# Shaping a nanobody against a MoaD/ThiS family protein

The target was a MoaD/ThiS family protein, or possibly one domain of it, from unclassified Gammaproteobacteria. Members of this family are typically small sulfur carriers with a ubiquitin-like fold.

Target sequence: MTTIRFTSTIQRHVSAPDLEVDANTVDEALDRYFDRYPDVRSYVLDNQGAVRHHMLVLADGISITDRLRLSDSVGSDTELFIFQALSGG

Starting nanobody (VHH): QVQLVESGGGSVQAGGSLRLSCAASGSGASLLVAGWFRQAPGKEREGVAALDARRGTTYYANSVKGRFTVSLDNAKNTVYLQMNSLKPEDTALYYCAALYYVRTSSGRYTIEEYWGQGTQVTVSA

In silico complex, binder last:
């Protein structure tokens, strides 16, 4: 299961609990997250489905490389961490 | 495990400069992201600057872009915020926050979020 976690800064705006999902890519993991918590989507992704400029997505501590299609691989022990670095997201 | 301590706050006149420091202590932790946040009285806490330590990428809120610079001294485990051309609107309590990759007691690694206590910046007209 891939674990998806959000920093405390986004929690001030929207309920974004931790969730474990079964996925092979960042895109699949976030899609399953947003199926469960749809209000979180607009804080993370723009209307084209890319990671918003002021949001960071880390897979096991490394920023993902494909912010447009979110094709980076994830696995059973991957921790995705989403961090809102700036206000205005 | 990790402790963050801010310093460098104080009072200055508009147009002045201050440099904030955020010193990290702790063992077995690798810095991933550092950020500077501020909260003025009666306002929400806002993120003003951030650094992705591994990629070297910096991010700035529009209200501070061109005036503030975030940087990292890896040897000292210290993150800086250089604040130039300060305005009264920059008056706030400034916090550093950081994400670290930390080894747990079970030997597994996880991302942990840490916050400093805050340092006051006051800018007089």

The site centered on a sheet bearing the target's hydrophobic Leu56, Leu58, Phe81 and Phe83. Around these lay its charged Arg5 and Glu79, the start of a helix at Thr7 to Thr9, a loop from Asp60 to Thr65, and a tail from Ala85 to Ser87. The nanobody met this surface with all three CDR loops and part of its framework. Both chains are numbered sequentially, without an antibody numbering scheme.

Nothing was tested in the laboratory: all structures and binding outcomes were computed. Each step mutated the template, meaning the best design up to that point, and was compared with it. Mutated residues always belong to the binder.

## Step 1: Positions 59 and 111

Leucine in place of Tyr59 (CDR2) and tyrosine in place of Ile111 (CDR3) were evaluated together. This binder was predicted to bind more strongly than the starting design, and it became the template.

Leu59 kept the old tyrosine's packing against the target's Leu56 and Leu86, a natural setting for an aliphatic side chain. Ile111 had rested on the target's Phe81, with backbone hydrogen bonds to Arg5 and Glu79. Tyr111 reached further, adding packing on Leu58, Gly61 and Glu79 and hydrogen bonds to the target backbone at Leu58, Asp60 and Gly61. The binder's Arg54 also gained a bond to the backbone of Gly61. Because the mutations came together, neither could be credited alone.

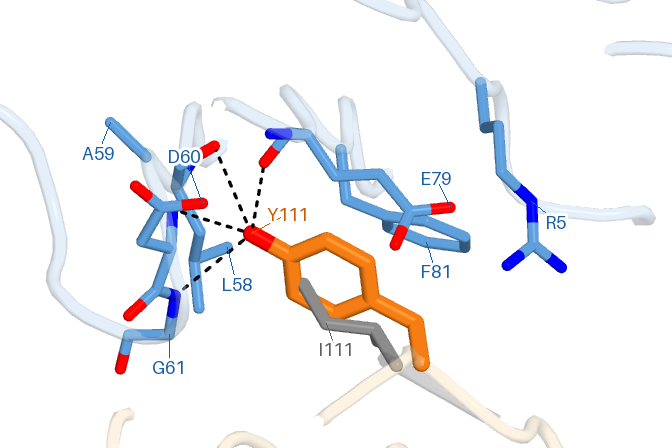
Tyrosine in place of Ile111, with the old side chain gray, the new one orange and the target's residues blue, including Arg5, Leu58, Asp60, Gly61, Glu79 and Phe81. The close-ups each come from a single predicted structure, whose polar contacts are dashed; the text counts only contacts that most of the models share.

## Step 2: Position 32

With valine in place of Leu32 (CDR1), predicted affinity moved upward, and the mutation joined the template.

Both side chains packed on the target's Leu58 and Gly61, so the new contacts arose elsewhere. The binder's Arg55 gained packing on the target's Ile62 and a hydrogen bond to the Ser63 side chain, while the binder's Tyr101 bonded to Asp60. The shorter valine may have let these neighbors settle against the target loop.

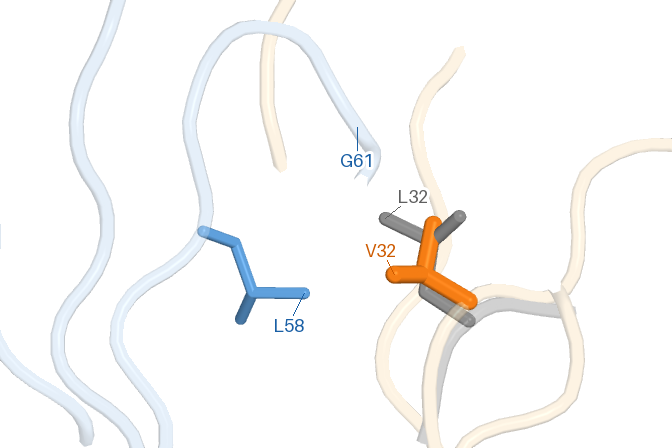
Valine in place of Leu32, beside the target's Leu58 and Gly61.

## Step 3: Positions 32 and 55

Given tryptophan in place of both Val32 and Arg55 (CDR2), the binder was expected to bind far worse. The template was kept.

No reliable binding arrangement emerged. A large indole could have crowded the space valine filled by the target's Leu58 and Gly61, and losing arginine removed its hydrogen bonds to Ser63. Either might have been responsible.

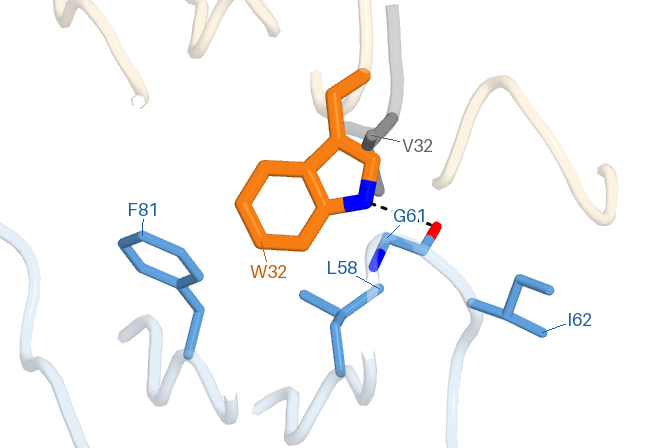
Tryptophan in place of Val32, near the target's Leu58, Gly61, Ile62 and Phe81.

## Step 4: Position 113

Threonine in place of Glu113 (CDR3) gave a binder predicted to bind far more weakly than the template, and it was discarded.

Glu113 had hydrogen bonded to the target's Thr7 and Ser8, including the backbone of Ser8. A carboxylate suits the start of a helix, where backbone NH groups lack partners. Threonine, shorter and uncharged, probably could not fill that role, and the variant could not be placed with confidence.

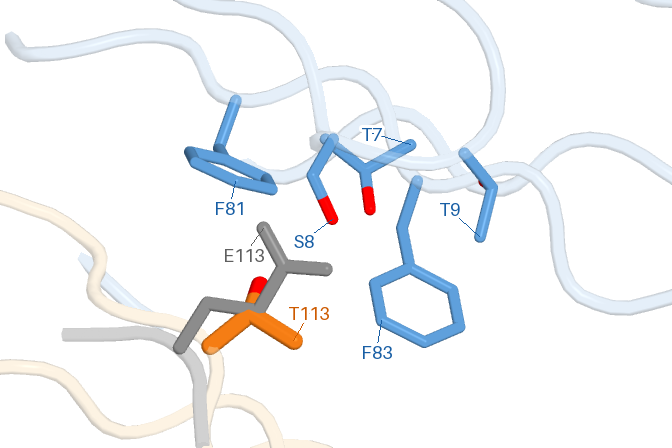
Threonine in place of Glu113, laid onto the template's pose near the target's Thr7, Ser8 and Thr9.

## Step 5: Position 109

With glutamine in place of Tyr109 (CDR3), predicted affinity hardly moved, and the template stood.

Each side chain only grazed the target's Glu79. A residue so peripheral presumably had little binding to lose.

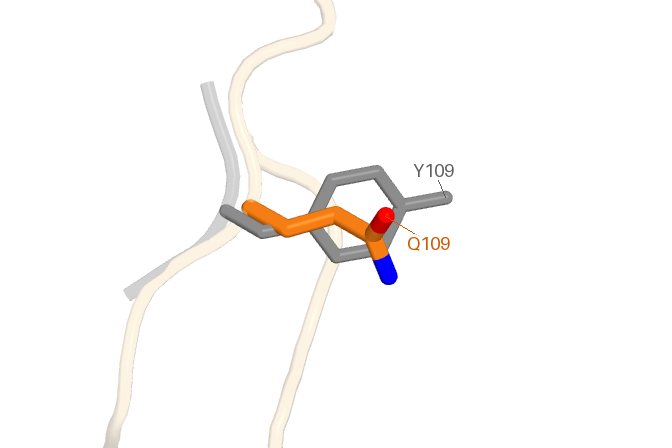
Glutamine in place of Tyr109, with no target residue close enough to be drawn.

## Step 6: Positions 101 and 109

Given isoleucine in place of Tyr101 (CDR3) and lysine in place of Tyr109, the binder was expected to bind far worse. Neither mutation was retained.

Tyr101 had packed on the target's Asp60 and Gly61 and hydrogen bonded to Asp60; isoleucine kept only the packing on Asp60. The binder's Phe37, Arg54 and Arg55 also lost contacts. Lys109 remained as marginal as the tyrosine before it, making position 101 the likelier cause, though this pair did not isolate it.

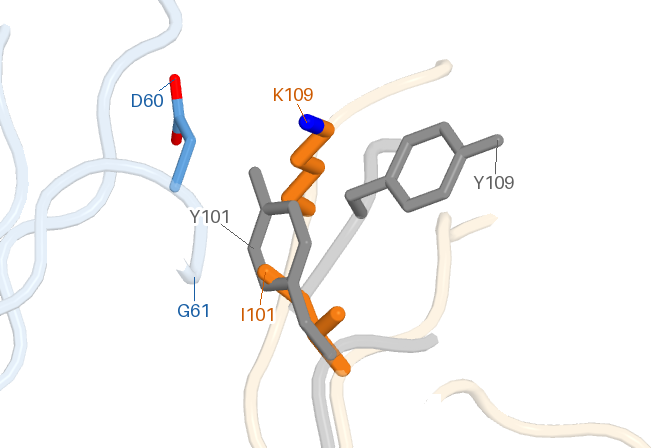
Isoleucine in place of Tyr101 and lysine in place of Tyr109, with the target's Asp60 and Gly61.

## Step 7: Position 101

Arginine in place of Tyr101 was evaluated alone. Its modelled binding was far weaker than the template's, and it was rejected.

Although arginine could in principle pair with the target's Asp60, it formed no lasting contact. The binder's Val32 also left the target's Leu58, and its Arg54 and Arg55 lost contacts with Gly61 and Ile62. Opposite charge apparently could not replace a ring lying against the loop.

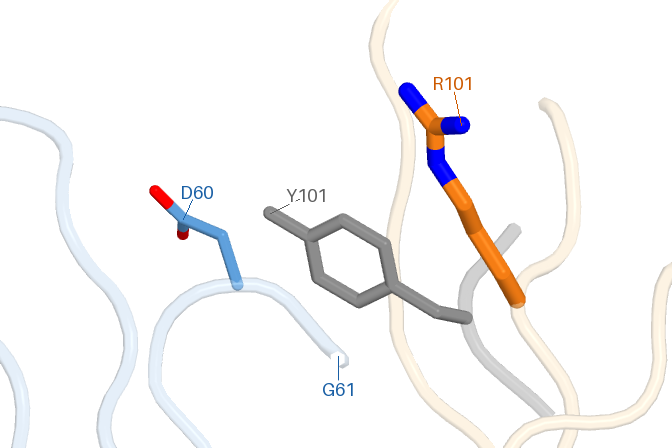
Arginine in place of Tyr101, near the target's Asp60 and Gly61.

## Step 8: Positions 54 and 55

With tyrosine in place of Arg54 and leucine in place of Arg55, both in CDR2, predicted affinity moved downward. The template was unchanged.

Tyr54 packed on the target's Ile62 instead of bonding to the backbone of Gly61. Leu55 touched Ser63 but could not reproduce arginine's hydrogen bonds there. Trading polar bonds for packing seemed to suit this loop poorly, though each mutation's share was unknown.

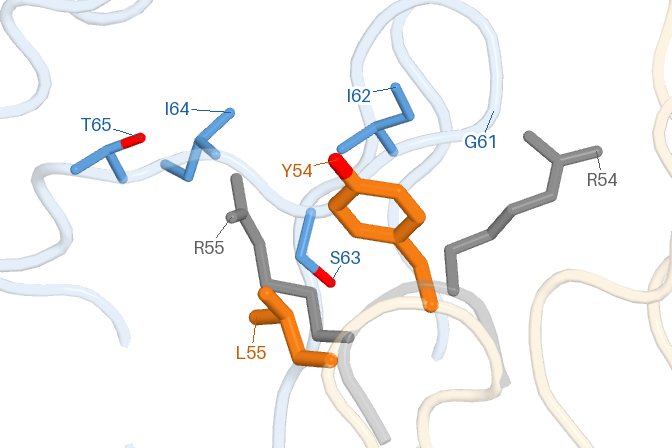
Tyrosine in place of Arg54 and leucine in place of Arg55, along the target's Gly61 to Thr65.

## Step 9: Positions 55 and 99

Given isoleucine in place of Arg55 and arginine in place of Leu99 (CDR3), the binder was expected to bind far worse, and it was set aside.

No dependable complex was obtained. Leu99 had rested on the target's Phe81 and Phe83, where burying a charge would probably be costly. Isoleucine also removed the side-chain bonds to the target's Ser63, so the loss could not be assigned to one position.

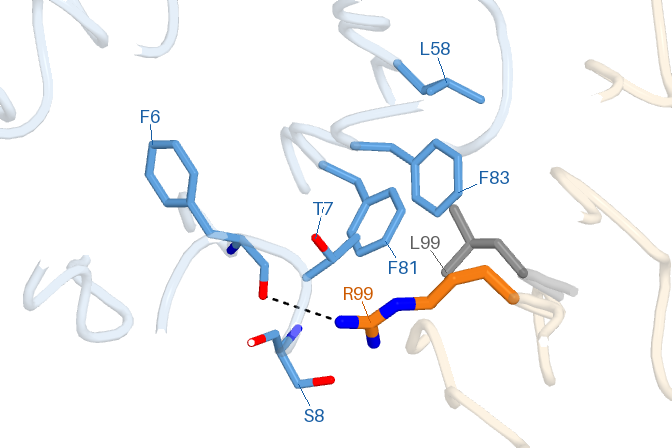
Arginine in place of Leu99, near the target's Leu58, Phe81 and Phe83.

## Step 10: Position 50

Asparagine in place of Ala50 (CDR2) produced a binder predicted to bind far more weakly than the template. Alanine stayed.

Its methyl group had packed on the target's Ala85. Such a small nonpolar contact may have offered neither room nor partners for an amide, and the variant's position on the target became uncertain.

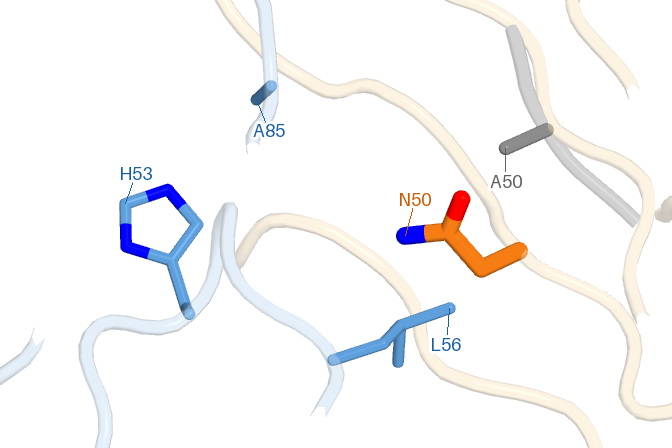
Asparagine in place of Ala50, near the target's His53, Leu56 and Ala85.

## Step 11: Position 55

With asparagine in place of Arg55, predicted affinity fell steeply, and the mutation was dropped.

No convincing binding mode remained. Asparagine can donate hydrogen bonds, but it probably lacked the reach to lie along the target's Ile62 and engage Ser63. Why the leucine-containing pair in step 8 fared less badly was not clear from the contacts.

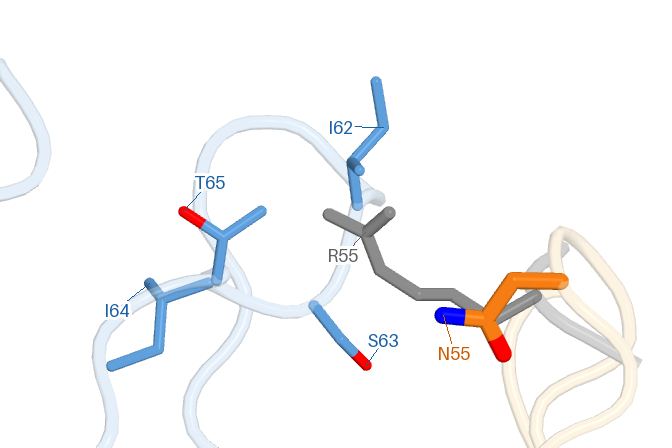
Asparagine in place of Arg55, near the target's Ile62, Ser63, Ile64 and Thr65.

## Step 12: Positions 59 and 110

Given valine in place of Leu59 and serine in place of Thr110 (CDR3), the binder was expected to bind far worse. The template was retained.

Both mutations were chemically conservative, yet no trustworthy pose resulted. Valine may have been too short to reach the target's Leu56 and Leu86, as tyrosine and leucine had. Serine kept a hydroxyl like the one available for threonine's bonds to Arg5 and Glu79, but its effect was not tested separately.

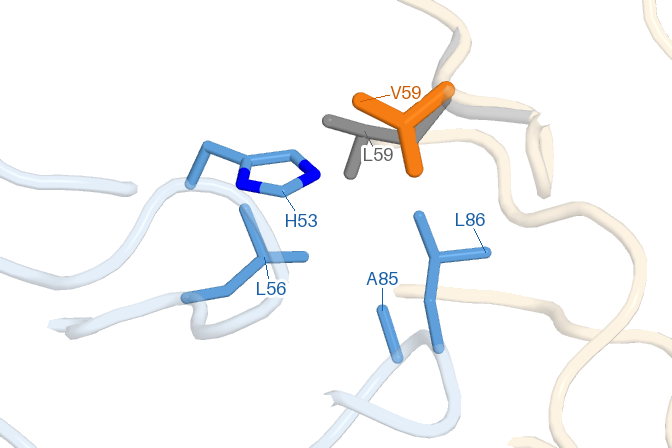
Valine in place of Leu59, laid onto the template's pose near the target's Leu56, Ala85 and Leu86.

## Step 13: Position 52

Tyrosine in place of Asp52 (CDR2) was predicted to bind far more weakly than the template and was not adopted.

Asp52 had hydrogen bonded to the target's Ser63. Replacing a compact acceptor with a bulky ring plausibly broke that bond and crowded the interface, although the modelled complex was too uncertain to show this.

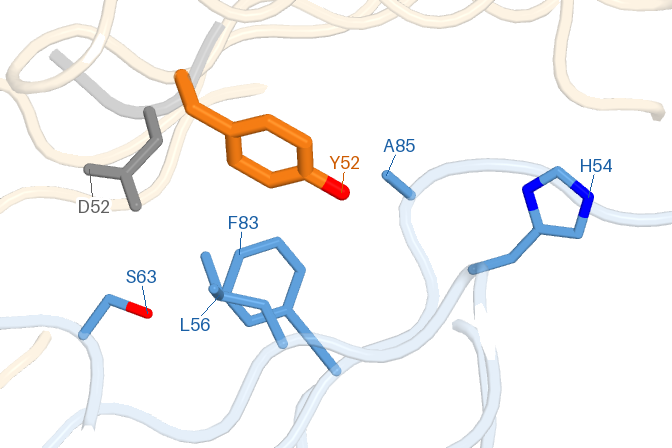
Tyrosine in place of Asp52, near the target's Leu56, Ser63 and Phe83.

## Step 14: Positions 109 and 111

With arginine in place of Tyr109 and leucine in place of Tyr111, predicted affinity declined. Neither mutation was carried forward.

Arg109 found no steady partner. Leu111 kept the backbone bond to the target's Arg5 and the packing on Phe81, but lost tyrosine's contacts with Leu58, Asp60, Gly61 and Glu79. The binder's Arg54 and Arg55 also lost contacts, while its Tyr101 gained bonds to the loop backbone. Position 111 was the likelier source of the decline, but it was not isolated.

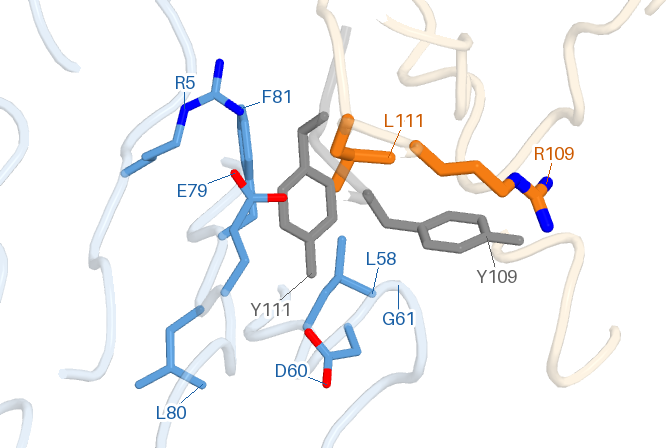
Leucine in place of Tyr111 and arginine in place of Tyr109, with the target's Arg5, Leu58, Glu79 and Phe81.

## Step 15: Position 101

Given leucine in place of Tyr101, the binder was expected to bind far worse, so tyrosine remained.

Leucine made no persistent target contact, and the binder's Phe37, Arg54 and Arg55 lost the same contacts as in step 6. Together with the isoleucine and arginine variants, this suggested that tyrosine's broad ring against the target's Asp60 and Gly61 helped seat the surrounding interface.

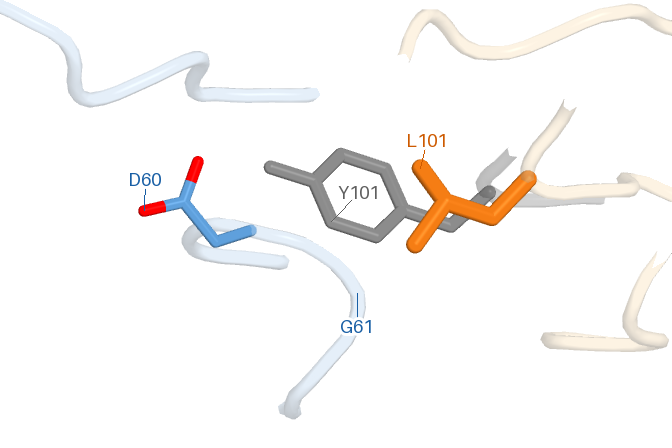
Leucine in place of Tyr101, near the target's Asp60 and Gly61.

## Step 16: Position 32

Tyrosine in place of Val32 gave a binder predicted to bind far more weakly than the template, and it was discarded.

As with the tryptophan-containing pair, no reliable complex emerged. Valine had outperformed leucine, and leucine had been accommodated where aromatics were not, a trend consistent with limited room beside the target's Leu58 and Gly61.

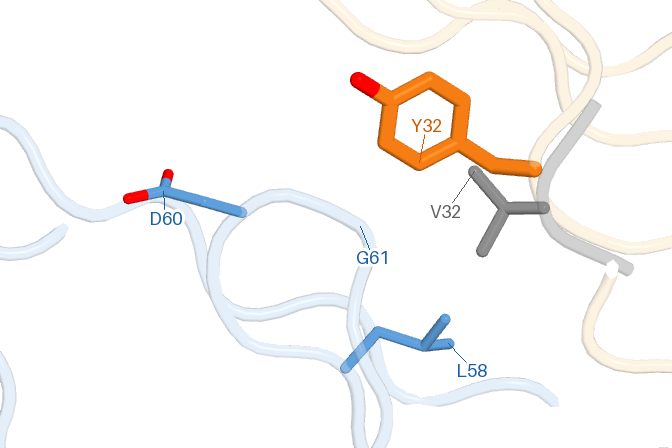
Tyrosine in place of Val32, near the target's Leu58, Asp60 and Gly61.

## Step 17: Position 110

With lysine in place of Thr110, predicted affinity stayed about level, and the template was kept.

Threonine's hydrogen bonds to the target's Arg5 and Glu79 gave way to a glancing contact with Glu79, and the binder's Leu59 lost its packing on Leu56. The threonine bonds therefore seemed dispensable, which pointed toward Val59 in step 12 without proving it responsible.

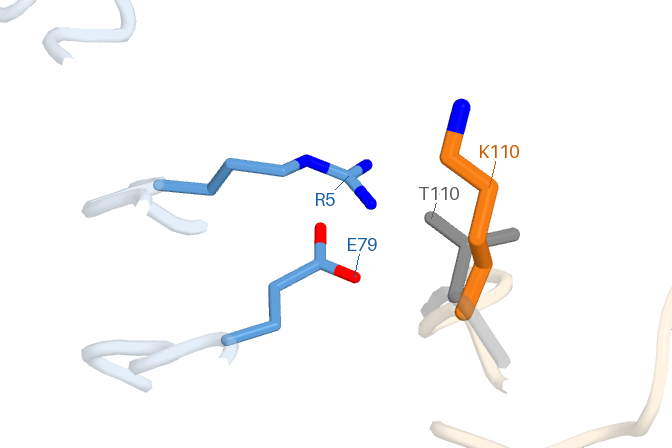
Lysine in place of Thr110, near the target's Arg5 and Glu79.

## Step 18: Position 111

Given isoleucine in place of Tyr111, the binder was expected to bind about as well as before. The template did not change.

This reversion restored the original backbone bonds to the target's Arg5 and Glu79 and kept the packing on Phe81, while giving up Leu58, Asp60 and Gly61. The binder's Ala50 and Arg55 lost contacts too. Tyrosine's longer list of contacts thus brought no evident advantage, hinting that Leu59 had contributed in step 1.

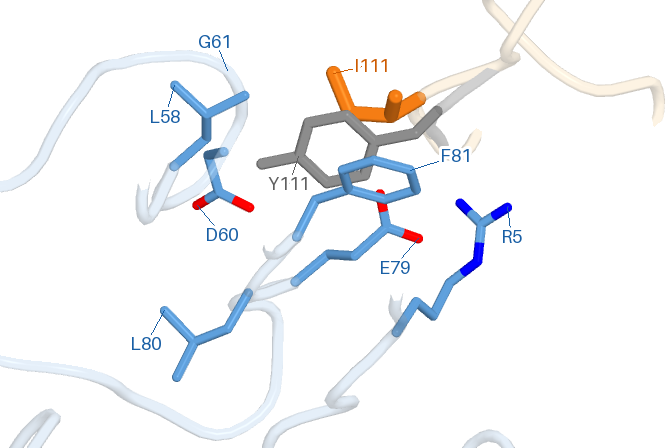
Isoleucine in place of Tyr111, with the target's Arg5, Leu58, Gly61, Glu79 and Phe81.

## Step 19: Position 111

Glutamine in place of Tyr111 was evaluated. This binder was predicted to bind more strongly than the template and replaced it.

Gln111 made backbone bonds to the target's Arg5 and Glu79, as isoleucine had, while packing on Leu58, Asp60, Gly61 and Phe81. It also bonded to the backbone of Gly61 and to both the backbone and side chain of Glu79. A flexible amide may have fitted this partly polar spot better than a rigid ring.

Elsewhere, the binder's Glu112 gained a salt bridge with the target's Arg5, and its Leu99 reached Leu58. The binder's Phe37 and Arg55 lost their packing on Thr9 and Ile62, respectively. Its Tyr101 lost the hydrogen bond to Asp60, suggesting that the ring's packing mattered more.

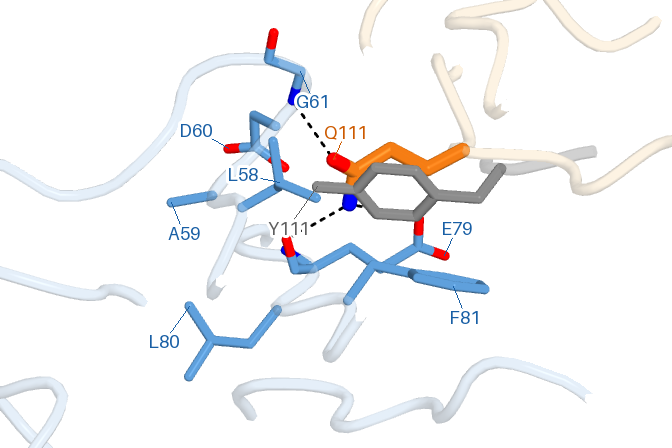
Glutamine in place of Tyr111, among the target's Leu58, Asp60, Gly61, Glu79 and Phe81.

## The resulting design

The best design came from step 19 and carried valine in place of Leu32, leucine in place of Tyr59 and glutamine in place of Ile111. Its interface was modelled with confidence, and it was predicted to bind far better than the starting nanobody.

Final sequence: QVQLVESGGGSVQAGGSLRLSCAASGSGASLVVAGWFRQAPGKEREGVAALDARRGTTLYANSVKGRFTVSLDNAKNTVYLQMNSLKPEDTALYYCAALYYVRTSSGRYTQEEYWGQGTQVTVSA

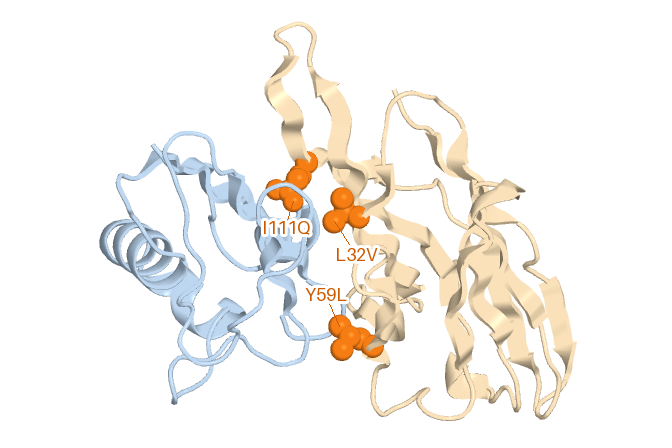
The whole final complex, with the target pale blue, the binder pale orange and the side chains that differ from the start as orange spheres.

## What the target asked of a binder

Over the target's hydrophobic sheet and tail, the predictions favored closely fitted nonpolar side chains: a small valine at binder position 32 against Leu58 and Gly61, and alanine at 50 against Ala85. The best design also placed its Leu59 against the target's Leu86 and covered Leu58 and Phe83 with its Val33 and Leu99, although these binder residues were never varied alone.

Around that core, the predictions favored polar groups of suitable reach. The binder's Asp52 and Arg55 engaged the target's Ser63, its Glu113 met the helix start at Thr7 and Ser8, and its Gln111 spanned Gly61 and Glu79. Binder position 101 called for tyrosine's ring against the target's Asp60 and Gly61, whereas 109 and 110 each tolerated a substitution.

The changes to avoid, by these predictions, were aromatic bulk at binder positions 32 and 52, a larger polar residue at 50, shorter side chains at 55 and 113, and aliphatic or basic replacements at 101. A charge at 99 and shortening at 59 were also suspect, though each was seen only alongside another mutation.